User: A lone histidine sits among helix-borne charged and hydrophobic side chains at a site on Pcc1, a KEOPS complex subunit from Sulfolobaceae. How does this antibody Fv meet that surface?

Target: MNITVEITYDTNYAKEISNSINVDNIDIPKGMNIDISHKENKIIIKISMEITEPRNVLTLRNTVDEILQHISTIEKTLTKLSP

Starting Fv: VH: QVQLQQSGPRLVRPSQTLSLTCAISGDSVSNSDEAWSWIRQSPSRGLEWLGRTYYRSRWRNDYAVSVKSRITVNPDTSRNQFTLQLNSVTPEDTALYYCARIAGAPSTFLIYYWGQGTLVTVSS VL: QSALTQPASVSGSPGQSITISCTGTSSDVFGGDLVTWYQQHPDKAPKVLLYYVDKRASGVSSRFSGSKSGNTASLTISGLQAEDQADYHCSSAASKRSGVFGGGTKLTVL

Here is the predicted structure of the unmutated complex.
Amino acid sequence: MNITVEITYDTNYAKEISNSINVDNIDIPKGMNIDISHKENKIIIKISMEITEPRNVLTLRNTVDEILQHISTIEKTLTKLSP
Amino acid sequence: QVQLQQSGPRLVRPSQTLSLTCAISGDSVSNSDEAWSWIRQSPSRGLEWLGRTYYRSRWRNDYAVSVKSRITVNPDTSRNQFTLQLNSVTPEDTALYYCARIAGAPSTFLIYYWGQGTLVTVSS
Amino acid sequence: QSALTQPASVSGSPGQSITISCTGTSSDVFGGDLVTWYQQHPDKAPKVLLYYVDKRASGVSSRFSGSKSGNTASLTISGLQAEDQADYHCSSAASKRSGVFGGGTKLTVL
């Protein structure tokens, strides 16, 4: 069974953050696919994972949480640096 | 406003451990939006990132390959500071050492606030 | 040797424009446009000028601009002024949450 999660994150730094995360060495769990892109002021995150046991759901949740934390952290830094 | 205040000895003998401290005011060393780094500067090698510590669900470290076997960077939450320990120093470790605030997404390598630096000489 | 190459020195007269280059040794440098430029006056710590190739940090004059083409990033200073005399460093993110600096460029205002 596959679960797909799609998240849209609004930010003025959509290009910068998506590019930073795409080159980031995020460890991707086996059986997971992550697609991070941007359009205008939105970051679009699509995560799919094959679920063969209950712990796979926790792995998916933890990965989503880590990506969102990463986005938020970069956004705060860029806000501090902007005029 | 965040301030970084460095302290530590300016002269270290070869084979000893270089120890420096960076005190933080205006922010917390445990703020997961930030990472705390040591960088050094010498005429022969220029600027050189050494390592960092940061809190992301747990305390984490990243170290430069060139010093990984000799370096430790530790937070001290009770004193709101972080430290550098560099073991088995040689004269090649003589440099101006900076503590710095790096973007909390370390993969960006964006060092946006620097301490004033401490010149450390390694000599007998 | 640094993985990023900068000229050791550059000079210009007041009012002129100058450009400082930062060239990586491979075509994969500067991924994600993670290029930062720092200004360092004598006896002072570096400070951020530009980040993500061309974004100016707060308080940085519009006379400072940046660009990137292939594996070369450039810092351009227009309307050169005496206070621009400083060392300039580029940096790039690298793999495994690491990063590298250029060797630095000393800018002399004549």
């Amino acid at each position: 069974m596959n679960i797909t999660v799609e998240i849209t994150y609004d930010t003025n730094y959509a290009k910068e953050i998506s590019n930073s995360i795409n080159v980031d060495n995020i460890d991707i769990p086996k059986g997971m696919n992550i697609d991070i892109s941007h359009k205008e002021n939105k970051i679009i995150i699509k995560i799919s994972m094959e679920i063969t046991e209950p712990r796979n759901v926790l792995t998916l949740r933890n990965t989503v949480d880590e990506i969102l934390q990463h986005i938020s952290t970069i956004e705060k830094t860029l806000t501090k640096l902007s005029p | 406003q965040v301030q970084l205040q460095q302290s530590g000895p300016r002269l270290v003998r070869p084979s000893q451990t270089l120890s420096l401290t960076c005190a933080i005011s205006g922010d917390s060393v445990s703020n997961s939006d930030e990472a705390w780094s040591w960088i050094r500067q010498s005429p022969s090698r220029g600027l050189e990132w050494l390592g960092r510590t940061y809190y992301r669900s747990r305390w984490r470290n990243d170290y430069a390959v060139s010093v990984k076997s000799r370096i430790t960077v530790n937070p001290d939450t009770s004193r709101n500071q972080f430290t550098l320990q560099l073991n088995s120093v040689t004269p090649e470790d003589t440099a101006l050492y900076y503590c710095a605030r790096i973007a909390g997404a370390p993969s960006t390598f964006l060092i946006y606030y620097w301490g004033q630096g401490t010149l450390v000489t390694v000599s007998s | 040797q640094s993985a990023l190459t900068q000229p050791a020195s550059v000079s210009g007269s007041p009012g002129q424009s100058i450009t400082i280059s930062c060239t990586g040794t491979s075509s994969d440098v500067f991924g994600g446009d993670l290029v930062t430029w720092y200004q360092q006056h004598p006896d002072k710590a570096p400070k951020v000028l530009l980040y993500y190739v061309d974004k100016r940090a707060s308080g940085v004059s519009s006379r400072f601009s940046g660009s990137k083409s292939g594996n070369t990033a450039s810092l351009t200073i227009s309307g050169l002024q005496a206070e621009d005399q400083a060392d300039y460093h580029c940096s790039s993110a690298a793999s495994k949450r690491s990063g590298v600096f250029g060797g630095g460029t000393k800018l002399t205002v004549l």

Expert: All structures and binding effects here are computed, and only experiments could confirm them. Numbering is sequential along each chain; antibody residues are marked heavy or light, and the rest are the target's. The heavy chain pairs charges with Glu66, Lys76 and Lys80, while the two chains share a hydrophobic strip of Ile74, Leu78 and Leu81. This Fv is the first reference.

User: What do heavy E34H, R56D and Y112W do?

Expert: Heavy Glu34 pairs with Lys80, heavy Arg56 touches Gln69, and heavy Tyr112 covers Thr77 and Leu81. The design scores far below the reference, with no reliable pose. Removing a salt bridge, reversing a charge and enlarging a ring could each contribute.

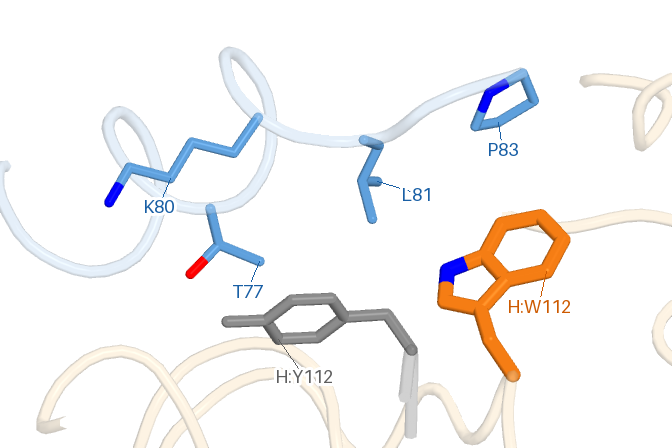
Heavy Y112W near Thr77, Lys80 and Leu81, with the old side chain gray, the new orange and target residues blue. Throughout, dashed lines are the polar contacts of just the one model drawn; a bond that most other predictions lack is treated as absent in the text.

User: And heavy D33E and S107P with light G32S?

Expert: Heavy Asp33 forms a salt bridge with Lys76, heavy Ser107 grazes Ser20 and His70, and light Gly32 brushes Asn19. Predicted binding is much weaker, and the complex is too uncertain to show why.

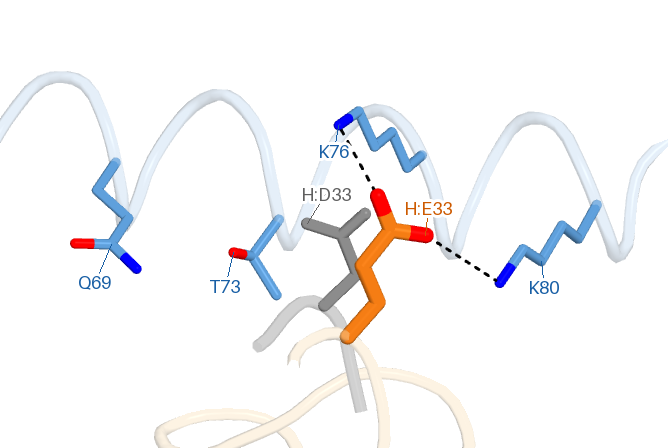
Heavy D33E beside Thr73, Lys76 and Lys80.

User: Suppose those two heavy replacements come with light K55R instead?

Expert: Light Lys55 pairs with Glu16. This design also scores far below the reference. Light Arg55 keeps that bridge and adds Tyr13, and heavy Glu33 reaches both Lys76 and Lys80. However, heavy Pro107 only skims Ser20 and heavy Thr108 leaves Ile74, so proline may distort CDR-H3.

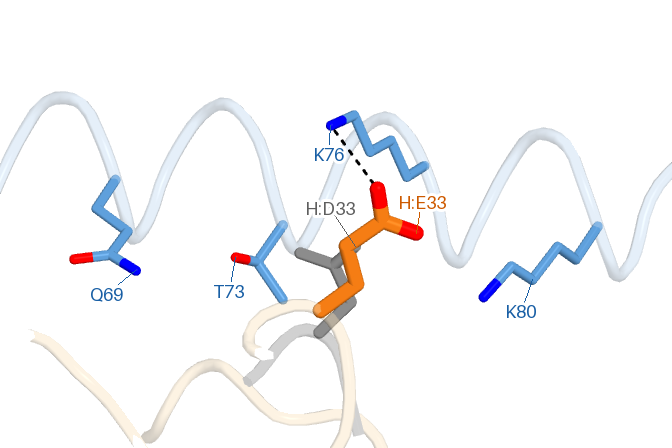
Heavy D33E with Gln69, Thr73, Lys76 and Lys80.

User: What about heavy Y112D with light Y51G and S58T?

Expert: Heavy Tyr112 covers Thr77 and Leu81, light framework Tyr51 covers Leu78 and Leu81, and light Ser58 bonds to Leu81 backbone to backbone. The design is predicted to bind more tightly and becomes the reference. Heavy Asp112 and light Gly51 hardly reach the target, while light Thr58 hydrogen-bonds to the Lys80 backbone. In CDR-H3, heavy Pro106 now meets His70, and heavy Ser107 bonds to His70 and takes over Ile74 from heavy Ala105 and Thr108. Removing two rings may let that loop settle differently, though no single replacement can be credited.

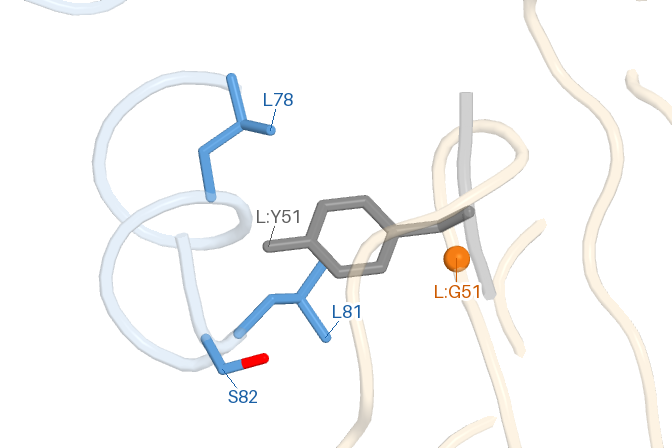
Light Y51G beside Leu78, Leu81 and Ser82.

User: How do light L34A, G51Y and T58S fare?

Expert: Light Leu34 rests on Ser20, light Gly51 grazes Leu81, and light Thr58 bonds to Lys80. The design scores below the reference. The restored tyrosine covers Leu78 and Leu81, but light Ala34 scarcely reaches Ser20, light Ser58 has no lasting partner, and heavy Ser107 loses its His70 bond. Those losses may outweigh the regained packing.

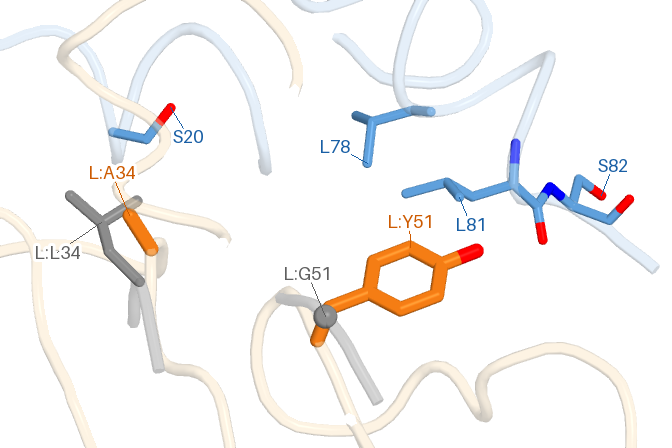
Light G51Y and L34A near Ser20, Leu78 and Leu81.

User: And heavy T108G with light G51Y and K55R?

Expert: Heavy Thr108 brushes Ile74 and light Gly51 brushes Leu81, while light Lys55 lies along Leu78 and Leu81 and pairs with Glu16. The design is predicted to bind much more weakly. No trustworthy pose emerges, but tyrosine and arginine might crowd the same leucines.

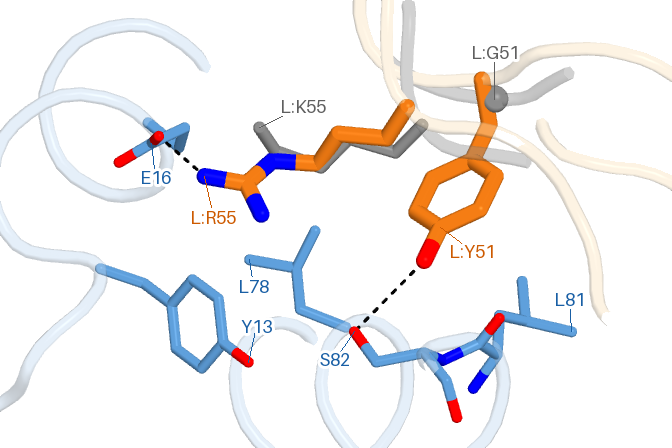
Light K55R and G51Y near Glu16, Leu78 and Leu81.

User: What follows from heavy S32D with light F30Y and R56S?

Expert: Heavy Ser32 skims Gln69 and Thr73, light Phe30 rests on Asn22, and light Arg56 holds Ser82 through its backbone. The design scores about level with the reference, which stays. Heavy Asp32 gains a backbone bond to Gln69, and light Tyr30 disengages. Light Ser56 keeps the Ser82 bonds, presumably because they need no particular side chain.

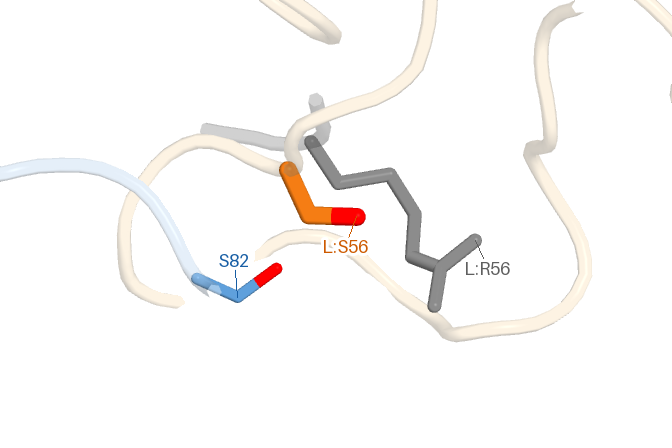
Light R56S beside Ser82.

User: What about heavy D112Q and light Y52M?

Expert: Heavy Asp112 grazes Lys80, while light Tyr52 lies against Glu16, Ser20 and Leu78, hydrogen-bonding to Ser20. The design scores far below the reference. Heavy Gln112 stays peripheral. Light Met52 touches Leu78 and Leu81 but has no hydroxyl for Ser20, and CDR-H3 loses contacts with His70 and Thr77. This partly polar patch probably suits tyrosine better.

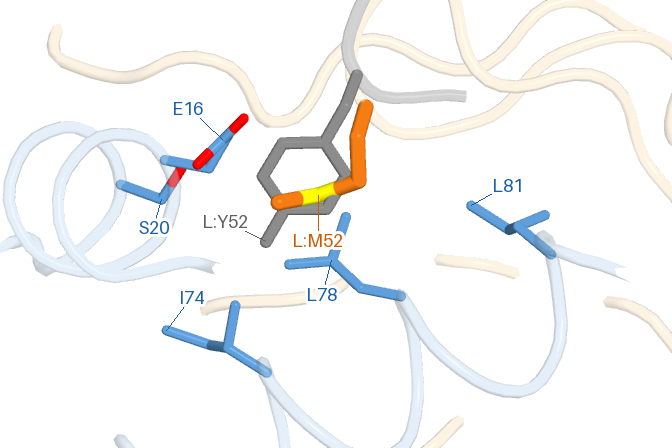
Light Y52M among Glu16, Ser20, Leu78 and Leu81.

User: And heavy D33Y and S107T with light Y52P?

Expert: Heavy Asp33 pairs with Lys76, heavy Ser107 holds His70 and Ile74, and light Tyr52 spans Glu16, Ser20 and Leu78. Modelled binding is much weaker. Heavy Thr107 meets Ile21 and Ile74, heavy Tyr33 touches Thr73 and Lys76 without a charge, and light Pro52 retains only Leu78. Light Lys55 also releases Glu16, so lost salt bridges and hydrogen bonds are a plausible cause.

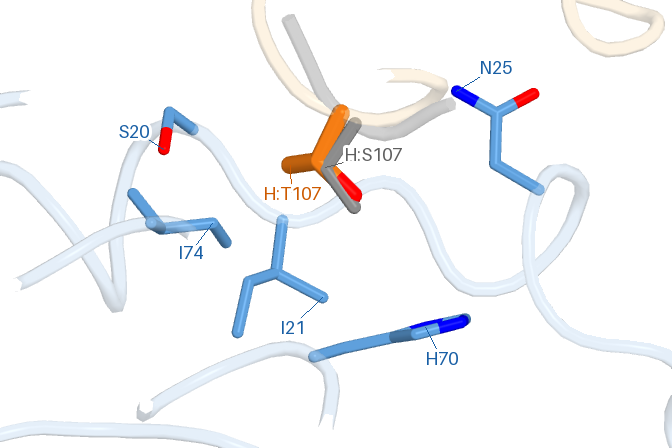
Heavy S107T near Ile21, His70 and Ile74.

User: How about heavy P106S and L110F with light F30N?

Expert: Heavy Pro106 contacts His70, heavy Leu110 contacts Leu81, and light Phe30 contacts Asn22. Predicted binding is essentially unchanged, and the reference stands. Heavy Phe110 adds Thr77, perhaps offsetting the fainter contacts of heavy Ser106 and light Asn30.

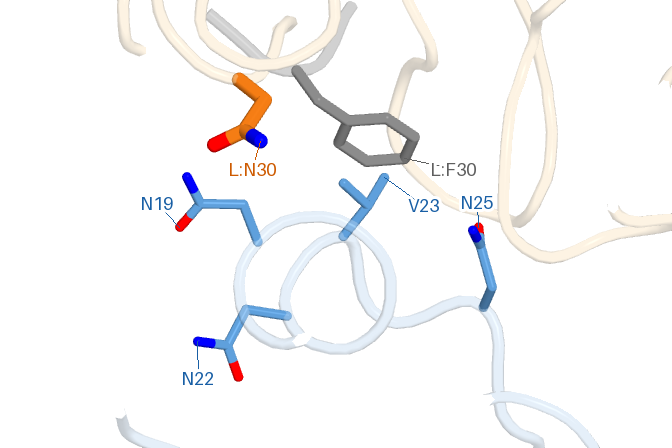
Light F30N near Asn19 and Asn22.

User: What do heavy S57Y and S107N do?

Expert: Heavy Ser57 has no stable partner, and heavy Ser107 engages His70 and Ile74. The design scores on a par with the reference and is not kept. Heavy Tyr57 brushes Glu66. Heavy Asn107 retains both partners and adds hydrogen bonds to Asn25 and the Asn22 backbone, but heavy Arg60 loses its Glu66 bridge. Gains and losses may cancel.

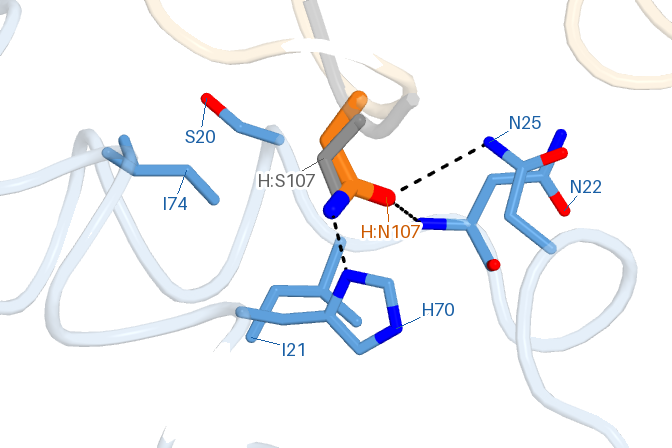
Heavy S107N among Asn22, Asn25, His70 and Ile74.

User: And heavy E34D and R60N with light R97K?

Expert: Each original forms a salt bridge: heavy Glu34 to Lys80, heavy Arg60 to Glu66, and light Arg97 to Asp27. The design is predicted to bind more weakly. All three bridges vanish although two replacements preserve charge, suggesting that reach and shape matter too.

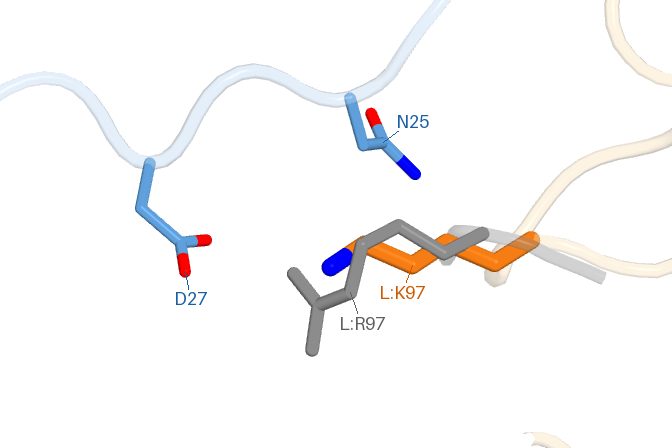
Light R97K beside Asn25 and Asp27.

User: What about heavy P106L with light G51Y?

Expert: Heavy Pro106 sits against His70, and light Gly51 just reaches Leu81. The design scores far below the reference. With no dependable pose, crowding by the larger side chains is only a guess.

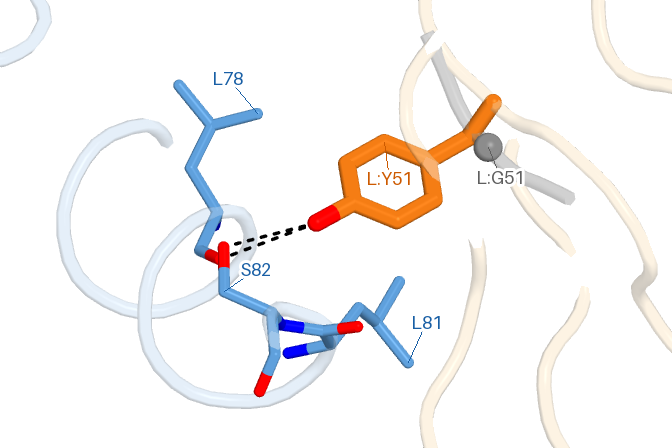
Light G51Y near Leu78, Leu81 and Ser82.

User: And heavy R56K with light K96T?

Expert: Heavy Arg56 touches Gln69, and light Lys96 makes no lasting contact. The design scores above the reference and takes its place. Heavy Lys56 keeps Gln69, adds His70 and hydrogen-bonds to Thr73. Heavy Arg58 gains a bridge to Asp27 and heavy Pro106 reaches Asn25, although heavy Ser107 loses its His70 bond. Light Thr96 stays unengaged, so the slimmer lysine fitting against the helix is the likelier explanation, though it is not tested alone.

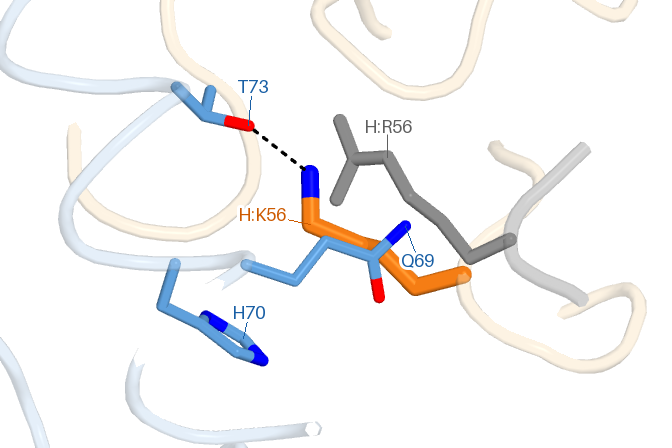
Heavy R56K beside Gln69, His70 and Thr73.

User: How do heavy P106L and S107P fare?

Expert: Heavy Pro106 rests on Asn25 and His70, and heavy Ser107 on Ser20 and Ile74. The design is predicted to bind far more weakly. Heavy Leu106 loses steady contact and heavy Pro107 merely brushes Asn25. Moving the proline probably reshapes the loop tip.

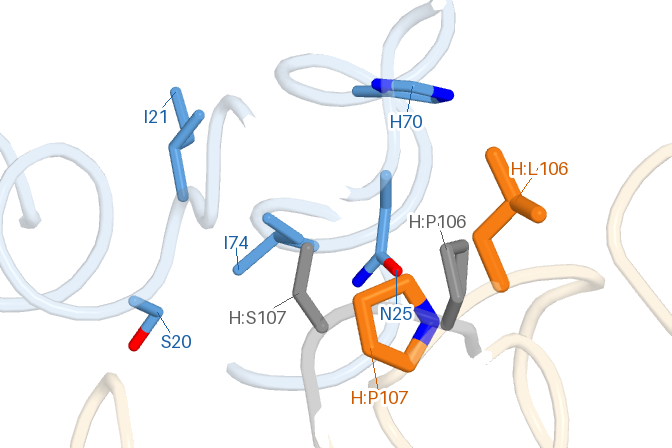
Heavy S107P and P106L near Ser20, Asn25, His70 and Ile74.

User: What about light K55S, R56W and R97Q?

Expert: Light Lys55 engages Glu16, Leu78 and Leu81, light Arg56 bonds to Ser82, and light Arg97 to Asp24. The design scores far below the reference and cannot be placed reliably. Removing three positive charges may hurt near acidic residues, and serine lacks lysine's reach.

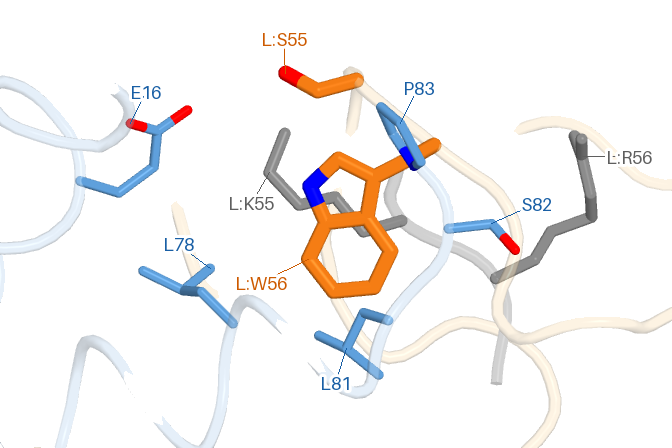
Light K55S and R56W, overlaid on the reference pose, near Glu16, Leu81 and Ser82.

User: And heavy G104L with light Y52Q?

Expert: The backbone of heavy Gly104 bonds to Thr77, and light Tyr52 covers Glu16, Ser20 and Leu78. Expected binding is much weaker, with no credible pose. Leucine may not fit where glycine approaches the helix, and glutamine lacks the ring's broad surface.

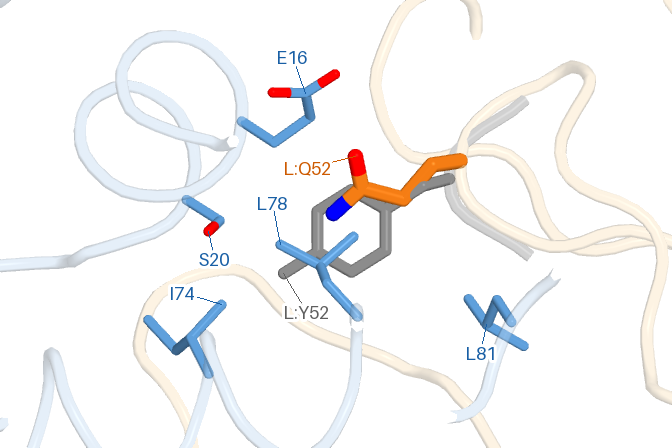
Light Y52Q, overlaid on the reference pose, near Glu16, Ser20 and Leu78.

User: What do heavy D33L and R60K with light G32S do?

Expert: Heavy Asp33 bonds to Thr73 and pairs with Lys76, heavy Arg60 bridges Asp27 and Glu66, and light Gly32 skims Asn19 and Ser20. The design scores far below the reference. Light Ser32 changes little, but heavy Leu33 offers only packing and heavy Lys60 holds neither acid. The missing charge pairs probably account for the drop.

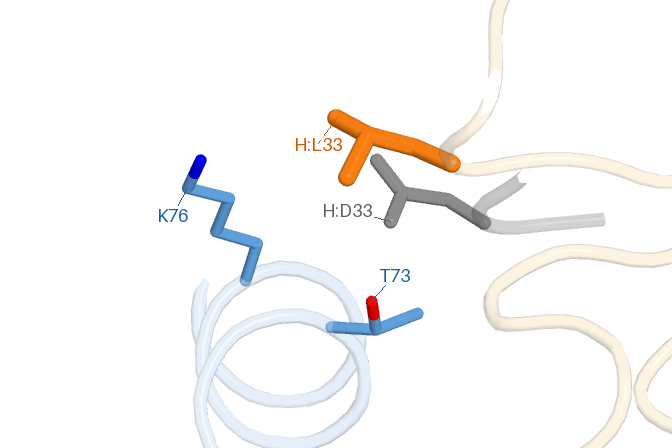
Heavy D33L beside Thr73 and Lys76.

User: Which design comes out best overall?

Expert: The one carrying heavy R56K and Y112D with light Y51G, S58T and K96T. It is predicted to bind more tightly than the start, with moderate confidence in its interface.

Final Fv: VH: QVQLQQSGPRLVRPSQTLSLTCAISGDSVSNSDEAWSWIRQSPSRGLEWLGRTYYKSRWRNDYAVSVKSRITVNPDTSRNQFTLQLNSVTPEDTALYYCARIAGAPSTFLIDYWGQGTLVTVSS VL: QSALTQPASVSGSPGQSITISCTGTSSDVFGGDLVTWYQQHPDKAPKVLLGYVDKRATGVSSRFSGSKSGNTASLTISGLQAEDQADYHCSSAASTRSGVFGGGTKLTVL

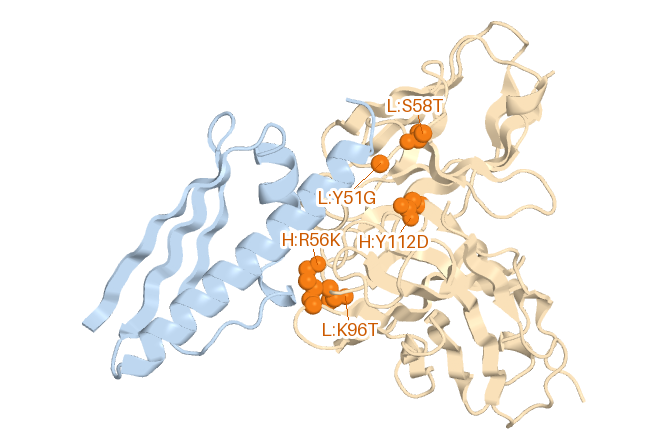
The whole final complex, with the target pale blue, the binder pale orange and side chains that differ from the start as orange spheres.

User: What does this target want from a binder?

Expert: The predictions favor complementary charges with suitable reach: heavy Asp33 and Glu34 for Lys76 and Lys80, heavy Arg58 for Asp27, heavy Arg60 for Asp27 and Glu66, and light Lys55 for Glu16. Around His70 they favor heavy Lys56 and a compact CDR-H3 tip of heavy Gly104, Pro106 and Ser107, with serine tolerated at heavy 106 and asparagine at heavy 107. Light Tyr52 supplies a ring for Leu78 and a hydrogen bond for Ser20, light Arg97 reaches Asp24, and light position 56 contributes through its backbone.

They disfavor tyrosine back at light 51, leucine at heavy 106, proline at heavy 107, and replacing light Tyr52 or the salt-bridging residues, even with the same charge. Because the replacements come in groups, each preference remains an inference.